# Mutating a nanobody against a tRNA synthetase RNA-binding protein

The target was a tRNA synthetase RNA-binding protein from Actinomycetes.

Target sequence: MTSSPTPRHTDDLPIRDDMIRLGQALKLANLAEDGAHARSLVEEGRVSVNGEVETRRGRQLHPGDVVSTGDAAVRITAGG

Starting nanobody, numbered sequentially along the chain: EVQLLESGGGEVQPGGSLRLSCAASGFTVSTYTMSWYRQAPGKQREWVSTILPSGRTFYAESVKGRFTISRDNAKNTLYLQMSSLRAEDTAVYYCAAIKYGPGPQPGGYYWGQGTLVTVKP

Here is the predicted structure of the unmutated complex.
Amino acid sequence: MTSSPTPRHTDDLPIRDDMIRLGQALKLANLAEDGAHARSLVEEGRVSVNGEVETRRGRQLHPGDVVSTGDAAVRITAGG
Amino acid sequence: EVQLLESGGGEVQPGGSLRLSCAASGFTVSTYTMSWYRQAPGKQREWVSTILPSGRTFYAESVKGRFTISRDNAKNTLYLQMSSLRAEDTAVYYCAAIKYGPGPQPGGYYWGQGTLVTVKP
């Protein structure tokens, strides 16, 4: 049995800079309501980066990285 | 096992060009998200460019229009063509491979050892 279900789809999350921190990305993508919610999700092990659980809210993300929680996933993209 | 070996670094004058290579083994470069990062002395590592399995590319603002990421699937090699080099491009350049999906492998990056690019002032 696979360890985690594959998210139904992955939307792009365009960012203005070359990097976004995980907590900021969760808020920007509307996967968390605010900083406290983002922190709770991450610390409880409910967020994965590139398929691996990430517990650091300050994890740096760059274009190409995929963030997932539950059924939702976003791919970080650079502005253009 | 997964291995990445960078080459092509060296000294160059401002305005010059270099092509960095990243020879991969243990996986096929076209099936992974591949990136270049760099780290200047005393600074944090910064992202430079990414190519997705689809071929879609992204560039950091500081290198856009000057650097080109590409790959050669027959040689299983990732490239970074650098032109119009500036002193601020001086850094150790690292190749990175990212595999999305569940599994026992760390969900982070596989890294090469780096290749030094020095752009003389």

All structures and binding changes here came from a structure prediction model's assessment of each variant, and none was measured.

## Candidate 1: P106N and G108N

In the binder's CDR3 loop, Pro106 grazed the target's Glu52, and Gly108 hydrogen-bonded to it through its backbone. Replacing both with asparagine was predicted to be highly detrimental to binding. The model could not place the variant reliably, perhaps because the loop needed proline's rigidity or glycine's freedom to bend. The starting design remained the baseline.

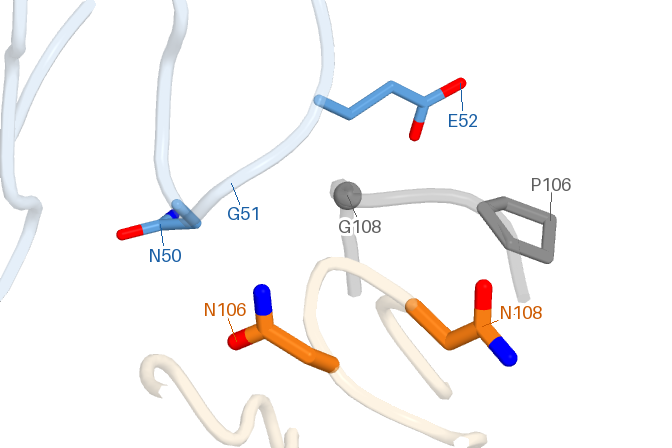
P106N and G108N overlaid on the baseline pose, with old side chains in gray, new ones in orange, and target Asn50, Gly51 and Glu52 in blue. In every panel, a dashed line is a polar contact in that particular model; only those that persist from model to model count as bonds in the text.

## Candidate 2: G107N

Binder Gly107 also made a backbone hydrogen bond to target Glu52. The computed effect of G107N on binding, judged against the baseline, was a large reduction. No dependable complex emerged. Glycine allows tight turns and close approaches, and a side chain may have obstructed either.

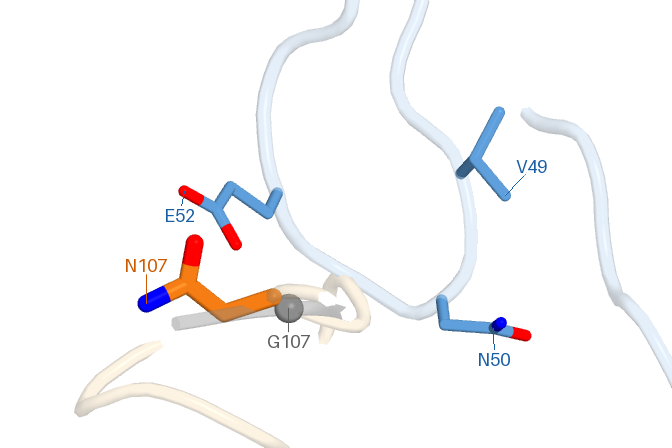
G107N overlaid on the baseline pose, near target Val49, Asn50 and Glu52.

## Candidate 3: F58H and Y100D

Phe58 in the binder's CDR2 rested against target Pro63, Thr77 and Ala78, while Tyr100 in CDR3 lay against target Asn50 and Val66. When F58H and Y100D were introduced, predicted binding was greatly weakened. The binding position became uncertain. Both mutations traded aromatic surface for more polar groups, but their effects could not be separated.

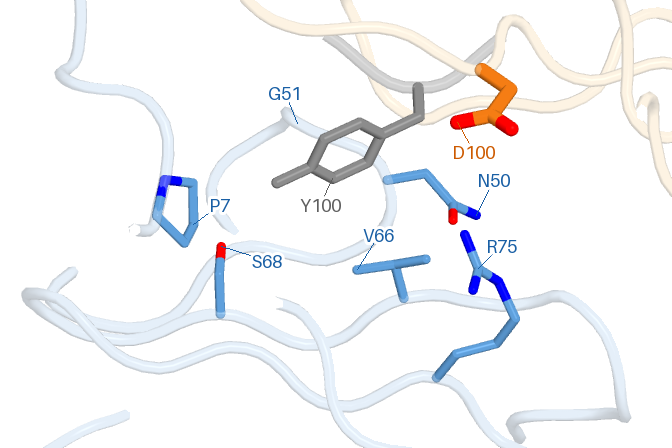
Y100D overlaid on the baseline pose, with target residues including Asn50, Val66 and Arg75.

## Candidate 4: Y100E and Q105G

This pair changed binder Tyr100, beside target Asn50 and Val66, and binder Gln105, which brushed target Glu52. Together, the mutations were predicted to harm binding severely. The model found no convincing arrangement. A partly buried negative charge or a looser loop could have been responsible.

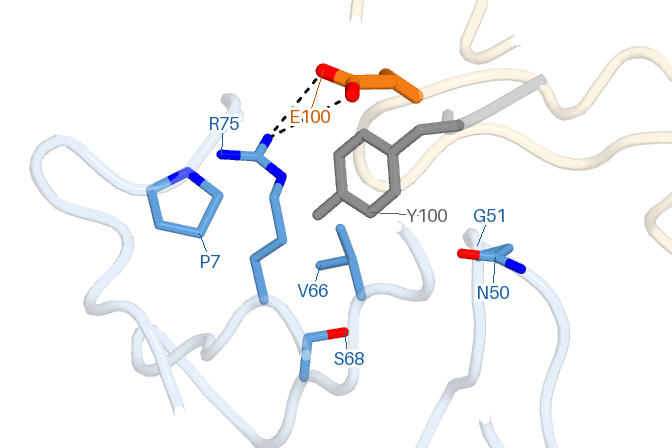
Y100E, with target residues including Pro7, Asn50 and Val66.

## Candidate 5: T33S and P106R

Thr33 in the binder's CDR1 made marginal contact with target Gly64, as binder Pro106 did with target Glu52. The modelled effect of T33S with P106R was a steep drop in binding. There was no trustworthy pose, and such light original contacts did not explain the loss.

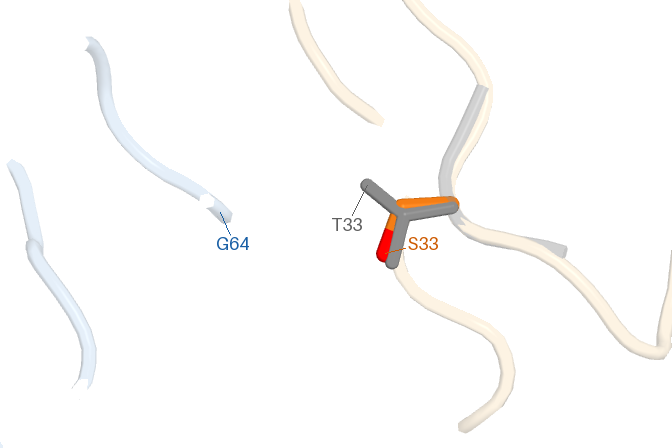
T33S overlaid on the baseline pose, beside target Gly64.

## Candidate 6: T50I and P106R

Thr50 in the binder's CDR2 sat against target Pro63 and hydrogen-bonded to its backbone, while binder Pro106 skimmed target Glu52. With T50I and P106R in place, binding was expected to be much weaker. The complex was not confidently resolved. Isoleucine lacks threonine's hydrogen-bonding hydroxyl, although P106R, shared with the previous candidate, was also a suspect.

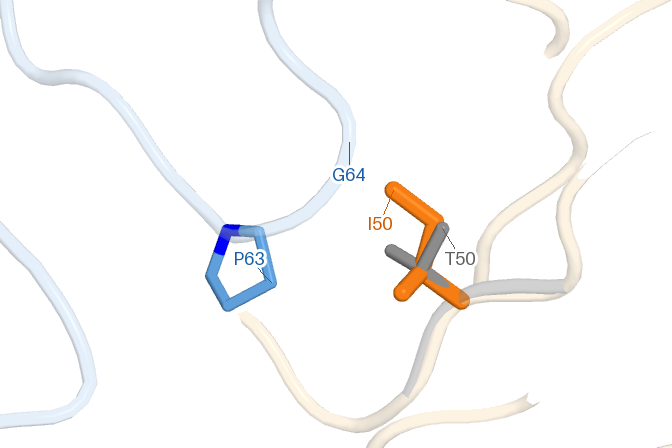
T50I overlaid on the baseline pose, beside target Pro63 and Gly64.

## Candidate 7: K99R and Q105G

In the binder's CDR3, Lys99 only just reached target Asn50, and Gln105 only just reached target Glu52. Applied together, K99R and Q105G were predicted to be highly beneficial for binding, and this variant became the baseline.

Arg99 formed a salt bridge with target Glu52, while Gly105 had no lasting contact. Binder Tyr100 gained packing against target Pro5 and Thr6, plus a backbone-to-backbone hydrogen bond with target Asn50. Arginine's long reach and broad charged tip may have anchored the loop while glycine let it settle, though neither mutation was tested alone. The presence of Q105G here also pointed to Y100E as the likelier problem in candidate 4.

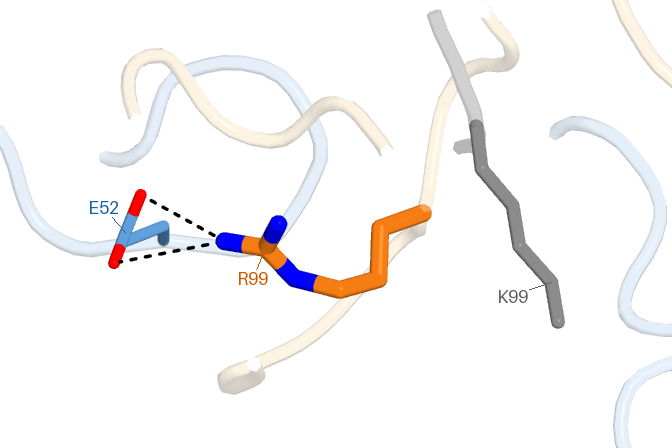
K99R, with target Glu52.

## Candidate 8: I98Y

Ile98 in the binder's CDR3 pressed against target Asn50. Judged against the new baseline, the predicted effect of I98Y was a large reduction in binding. The model could not settle on a complex, plausibly because the tyrosine ring was too big for the space.

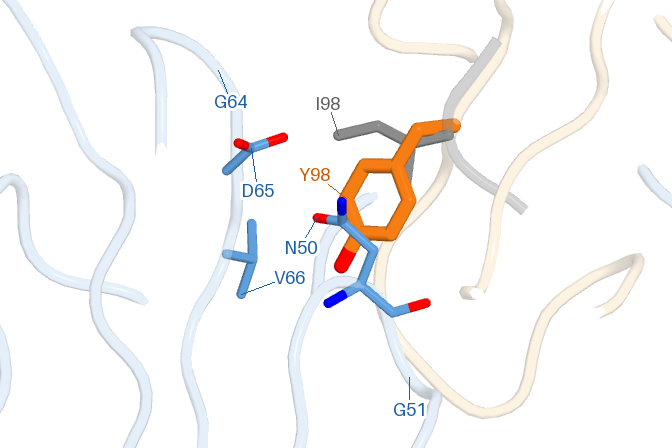
I98Y overlaid on the baseline pose, with target residues including Asn50, Gly64 and Asp65.

## Candidate 9: T31A

Thr31 in the binder's CDR1 lightly touched target Ser4 and Pro5. When T31A was introduced, computed binding was essentially unchanged, and the mutation was not kept. Ala31 still brushed Pro5, and binder Tyr32 gained packing against that proline. The threonine side chain appeared to contribute little.

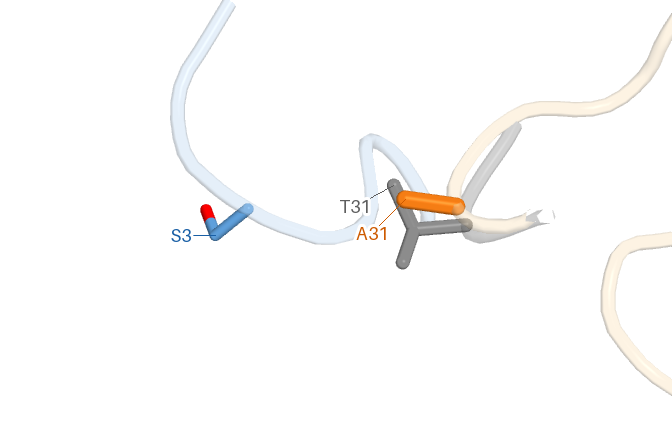
T31A, with target Ser3.

## Candidate 10: Y109H

Tyr109 in the binder's CDR3 hydrogen-bonded to target Asp65. Y109H was predicted to be very damaging to binding. No reliable pose remained. Histidine can also donate a hydrogen bond, but it is shorter and may have fallen short of the aspartate.

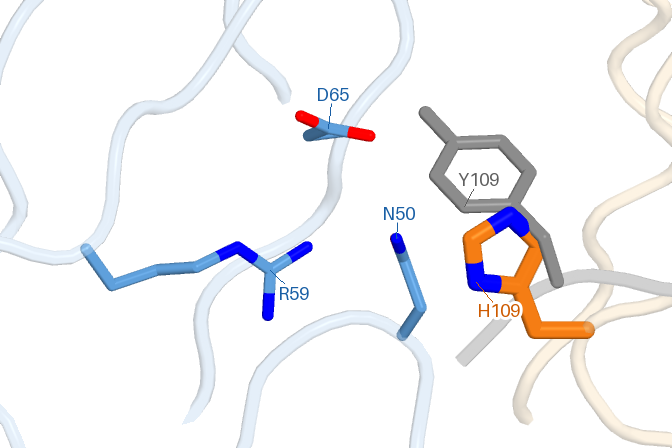
Y109H overlaid on the baseline pose, near target Asn50, Arg59 and Asp65.

## Candidate 11: T50F and G108N

Binder Thr50 hydrogen-bonded to the backbone of target Pro63, and the backbone of binder Gly108 bonded to target Glu52. The expected effect of T50F with G108N was a major loss of binding. The variant could not be positioned with confidence. A bulky ring in place of a hydroxyl, a constrained CDR3 turn, or both could have been the cause.

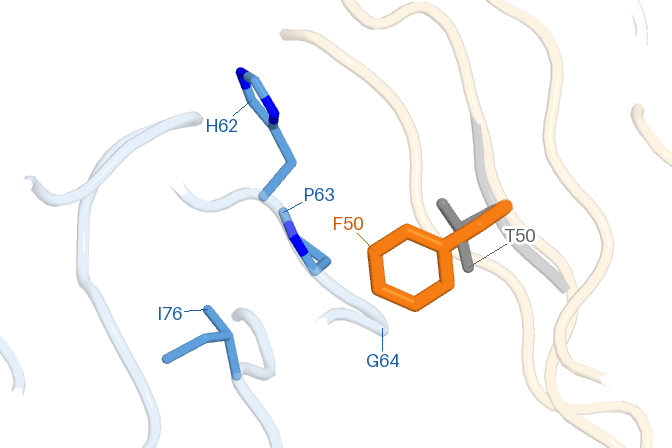
T50F overlaid on the baseline pose, near target His62, Pro63, Gly64 and Ile76.

## Candidate 12: Y100W

In the baseline, binder Tyr100 nestled among target Pro5, Thr6, Pro7, Asn50 and Val66, hydrogen-bonding to Thr6 and, backbone to backbone, to Asn50. When tryptophan took its place, modelled binding fell sharply.

Trp100 contacted target Pro7, Thr10, Asn50 and Val66, but no longer Pro5 or Thr6, and both hydrogen bonds were gone. Binder Gly101 and Gly107 also lost their backbone bonds to target Asn50. The larger ring seemed to have pushed the loop out of position.

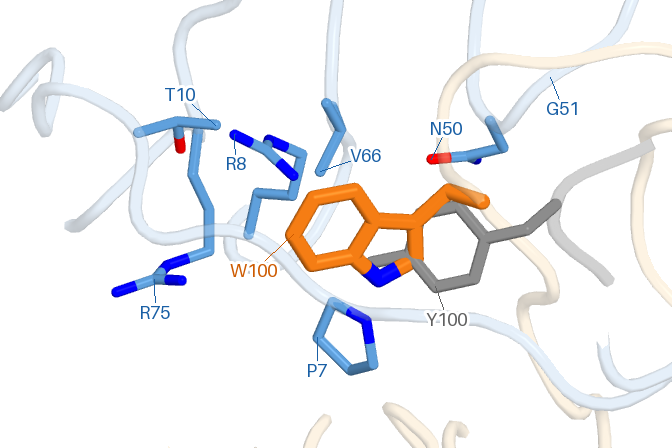
Y100W, with target residues including Pro7, Thr10, Asn50 and Val66.

## Candidate 13: Y32V

Tyr32 in the binder's CDR1 lay against target Ser3 and hydrogen-bonded to its backbone. Y32V was predicted to be strongly detrimental to binding. Val32 made no consistent contact, and binder Tyr100 lost its packing with target Pro5 and Thr6 and its backbone bond with target Asn50. The long aromatic side chain probably helped hold the target's N-terminal segment against CDR3.

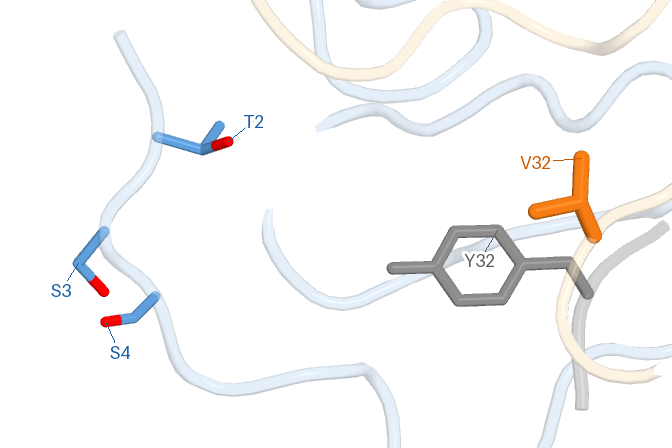
Y32V, with target Thr2, Ser3 and Ser4.

## Candidate 14: Y100R

This mutation again replaced binder Tyr100, which spanned the target's Pro5 to Pro7 stretch, Asn50 and Val66. The predicted effect of Y100R on binding was roughly neutral, and the baseline kept its tyrosine.

Arg100 only grazed target Asn50 and Gly51, while binder Ile98 gained contact with target Gly64. These contacts did not explain why losing so much packing cost so little. A flexible arginine may have moved aside where a rigid tryptophan could not.

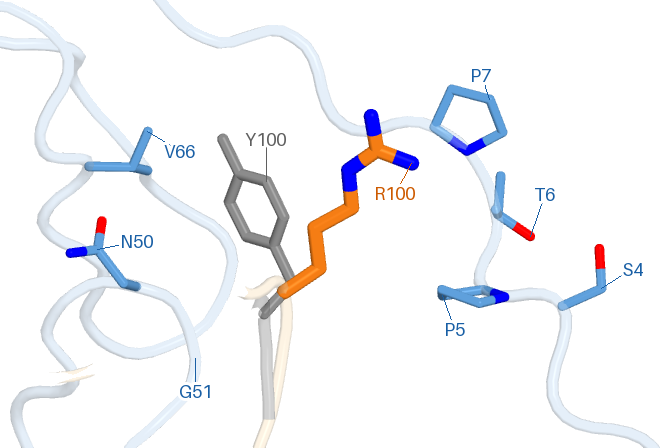
Y100R, with target residues including Pro5, Asn50 and Gly51.

## Candidate 15: T50I

Binder Thr50, hydrogen-bonded to the backbone of target Pro63, was now changed on its own. When T50I was introduced, predicted binding was much weaker.

Ile50 still touched Pro63, but without the hydrogen bond. Binder Thr33 and Phe58 lost packing against target Gly64 and Pro63, respectively, and binder Glu61 lost its backbone bond to target Asp18. New contacts from binder Ile98 to target Gly64 and binder Tyr100 to target Gly51 did not compensate. Threonine's small size and hydroxyl likely helped seat this side of the interface.

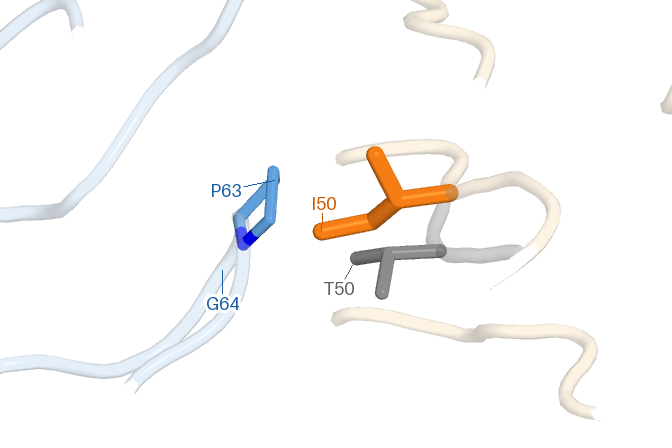
T50I, with target Pro63 and Gly64.

## Candidate 16: R56E and F58L

In the binder's CDR2, Arg56 formed a salt bridge with target Asp12, and Phe58 covered target Pro63, Thr77 and Ala78. R56E with F58L was predicted to impair binding greatly. The model gave no credible placement. Repulsion from Asp12 and loss of the flat ring were both plausible causes.

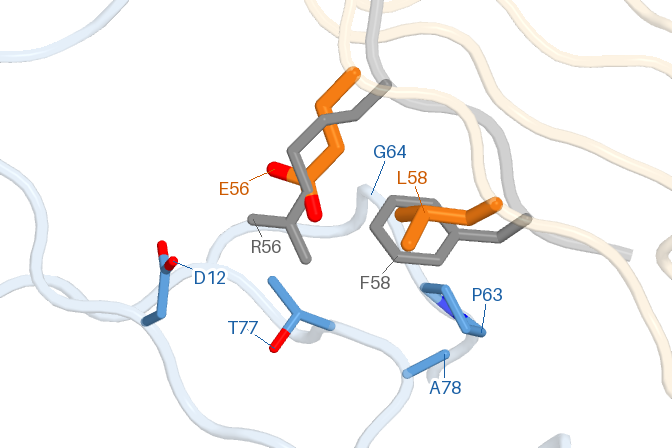
R56E and F58L, with target residues including Asp12, Pro63, Thr77 and Ala78.

## Candidate 17: R56S

Here binder Arg56, the salt-bridge partner of target Asp12, became serine. The computed effect of R56S on binding was an improvement, and the variant became the baseline.

Ser56 had no persistent target contact. Binder Tyr32 gained packing against target Pro5, as did binder Tyr100 against target Gly51. Hydrogen bonds from binder Tyr37 to target His62 and from the Tyr100 backbone to target Asn50 disappeared. This mixed exchange did not clearly explain the gain, but it suggested that the salt bridge was dispensable.

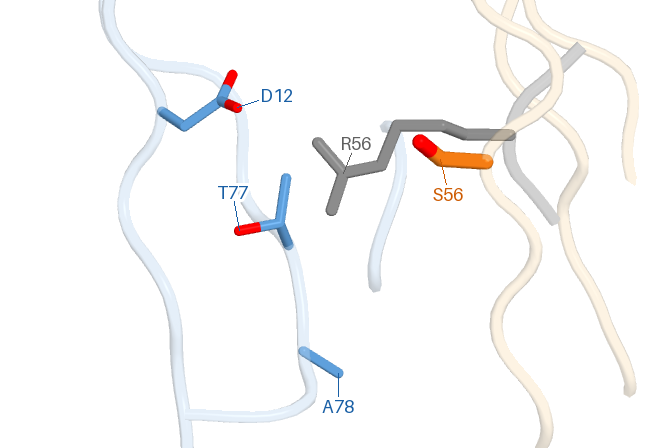
R56S, with target Asp12, Thr77 and Ala78.

## Candidate 18: G107P

The backbone of binder Gly107 now hydrogen-bonded to target Asn50 and Arg59. When G107P was introduced, binding was predicted to weaken drastically, so the baseline stood. No well-defined complex was found. Proline restricts the backbone and lacks an amide hydrogen, and together with G107N this suggested that the turn needed glycine.

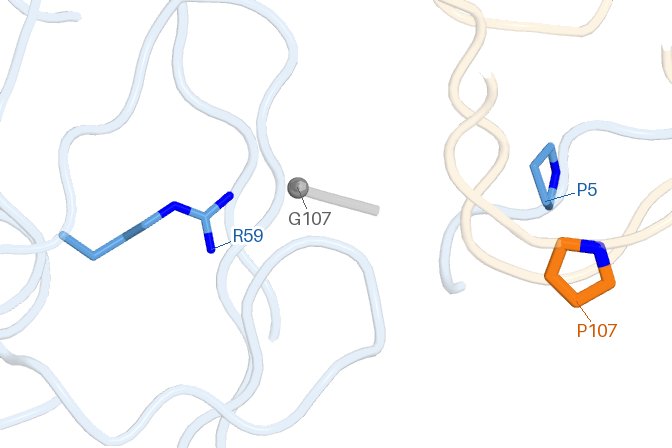
G107P overlaid on the baseline pose, near target Pro5 and Arg59.

## The resulting design: R56S, K99R and Q105G

Candidate 17 was the best design overall, with a confidently modelled interface and far better predicted binding than the start.

Final sequence: EVQLLESGGGEVQPGGSLRLSCAASGFTVSTYTMSWYRQAPGKQREWVSTILPSGSTFYAESVKGRFTISRDNAKNTLYLQMSSLRAEDTAVYYCAAIRYGPGPGPGGYYWGQGTLVTVKP

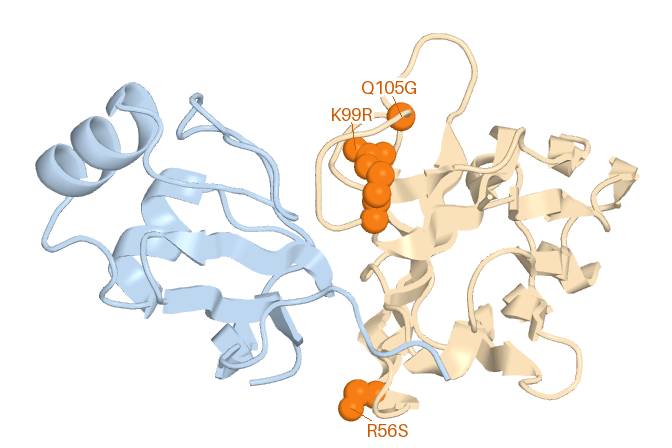
The whole final complex, with the target in pale blue, the binder in pale orange, and side chains that differ from the start as orange spheres.

## What this target wants from a binder

The predictions favored a CDR3 fitted closely around target Asn50, Glu52 and Asp65. On the binder, that meant a compact hydrophobic residue at 98, glycine at 107 and a tyrosine at 109 to reach the aspartate. Arg99, paired with target Glu52, was favored in combination with Gly105. Binder Pro106 and Gly108 looked worth keeping, though each was changed only alongside another mutation.

Around target Pro63, the predictions favored the binder's small, hydrogen-bonding Thr50 and, less certainly, the ring of Phe58. Binder Tyr32 appeared to secure the target's N-terminal segment. Elsewhere on the binder, position 31 tolerated alanine, 100 accepted tyrosine or arginine, and 56 did better with serine than with a salt-bridging arginine.

The predictions argued against extra bulk at binder positions 50 and 98, shorter side chains at 32 and 109, and replacing Gly107. At position 100, they disfavored tryptophan and probably acidic residues too.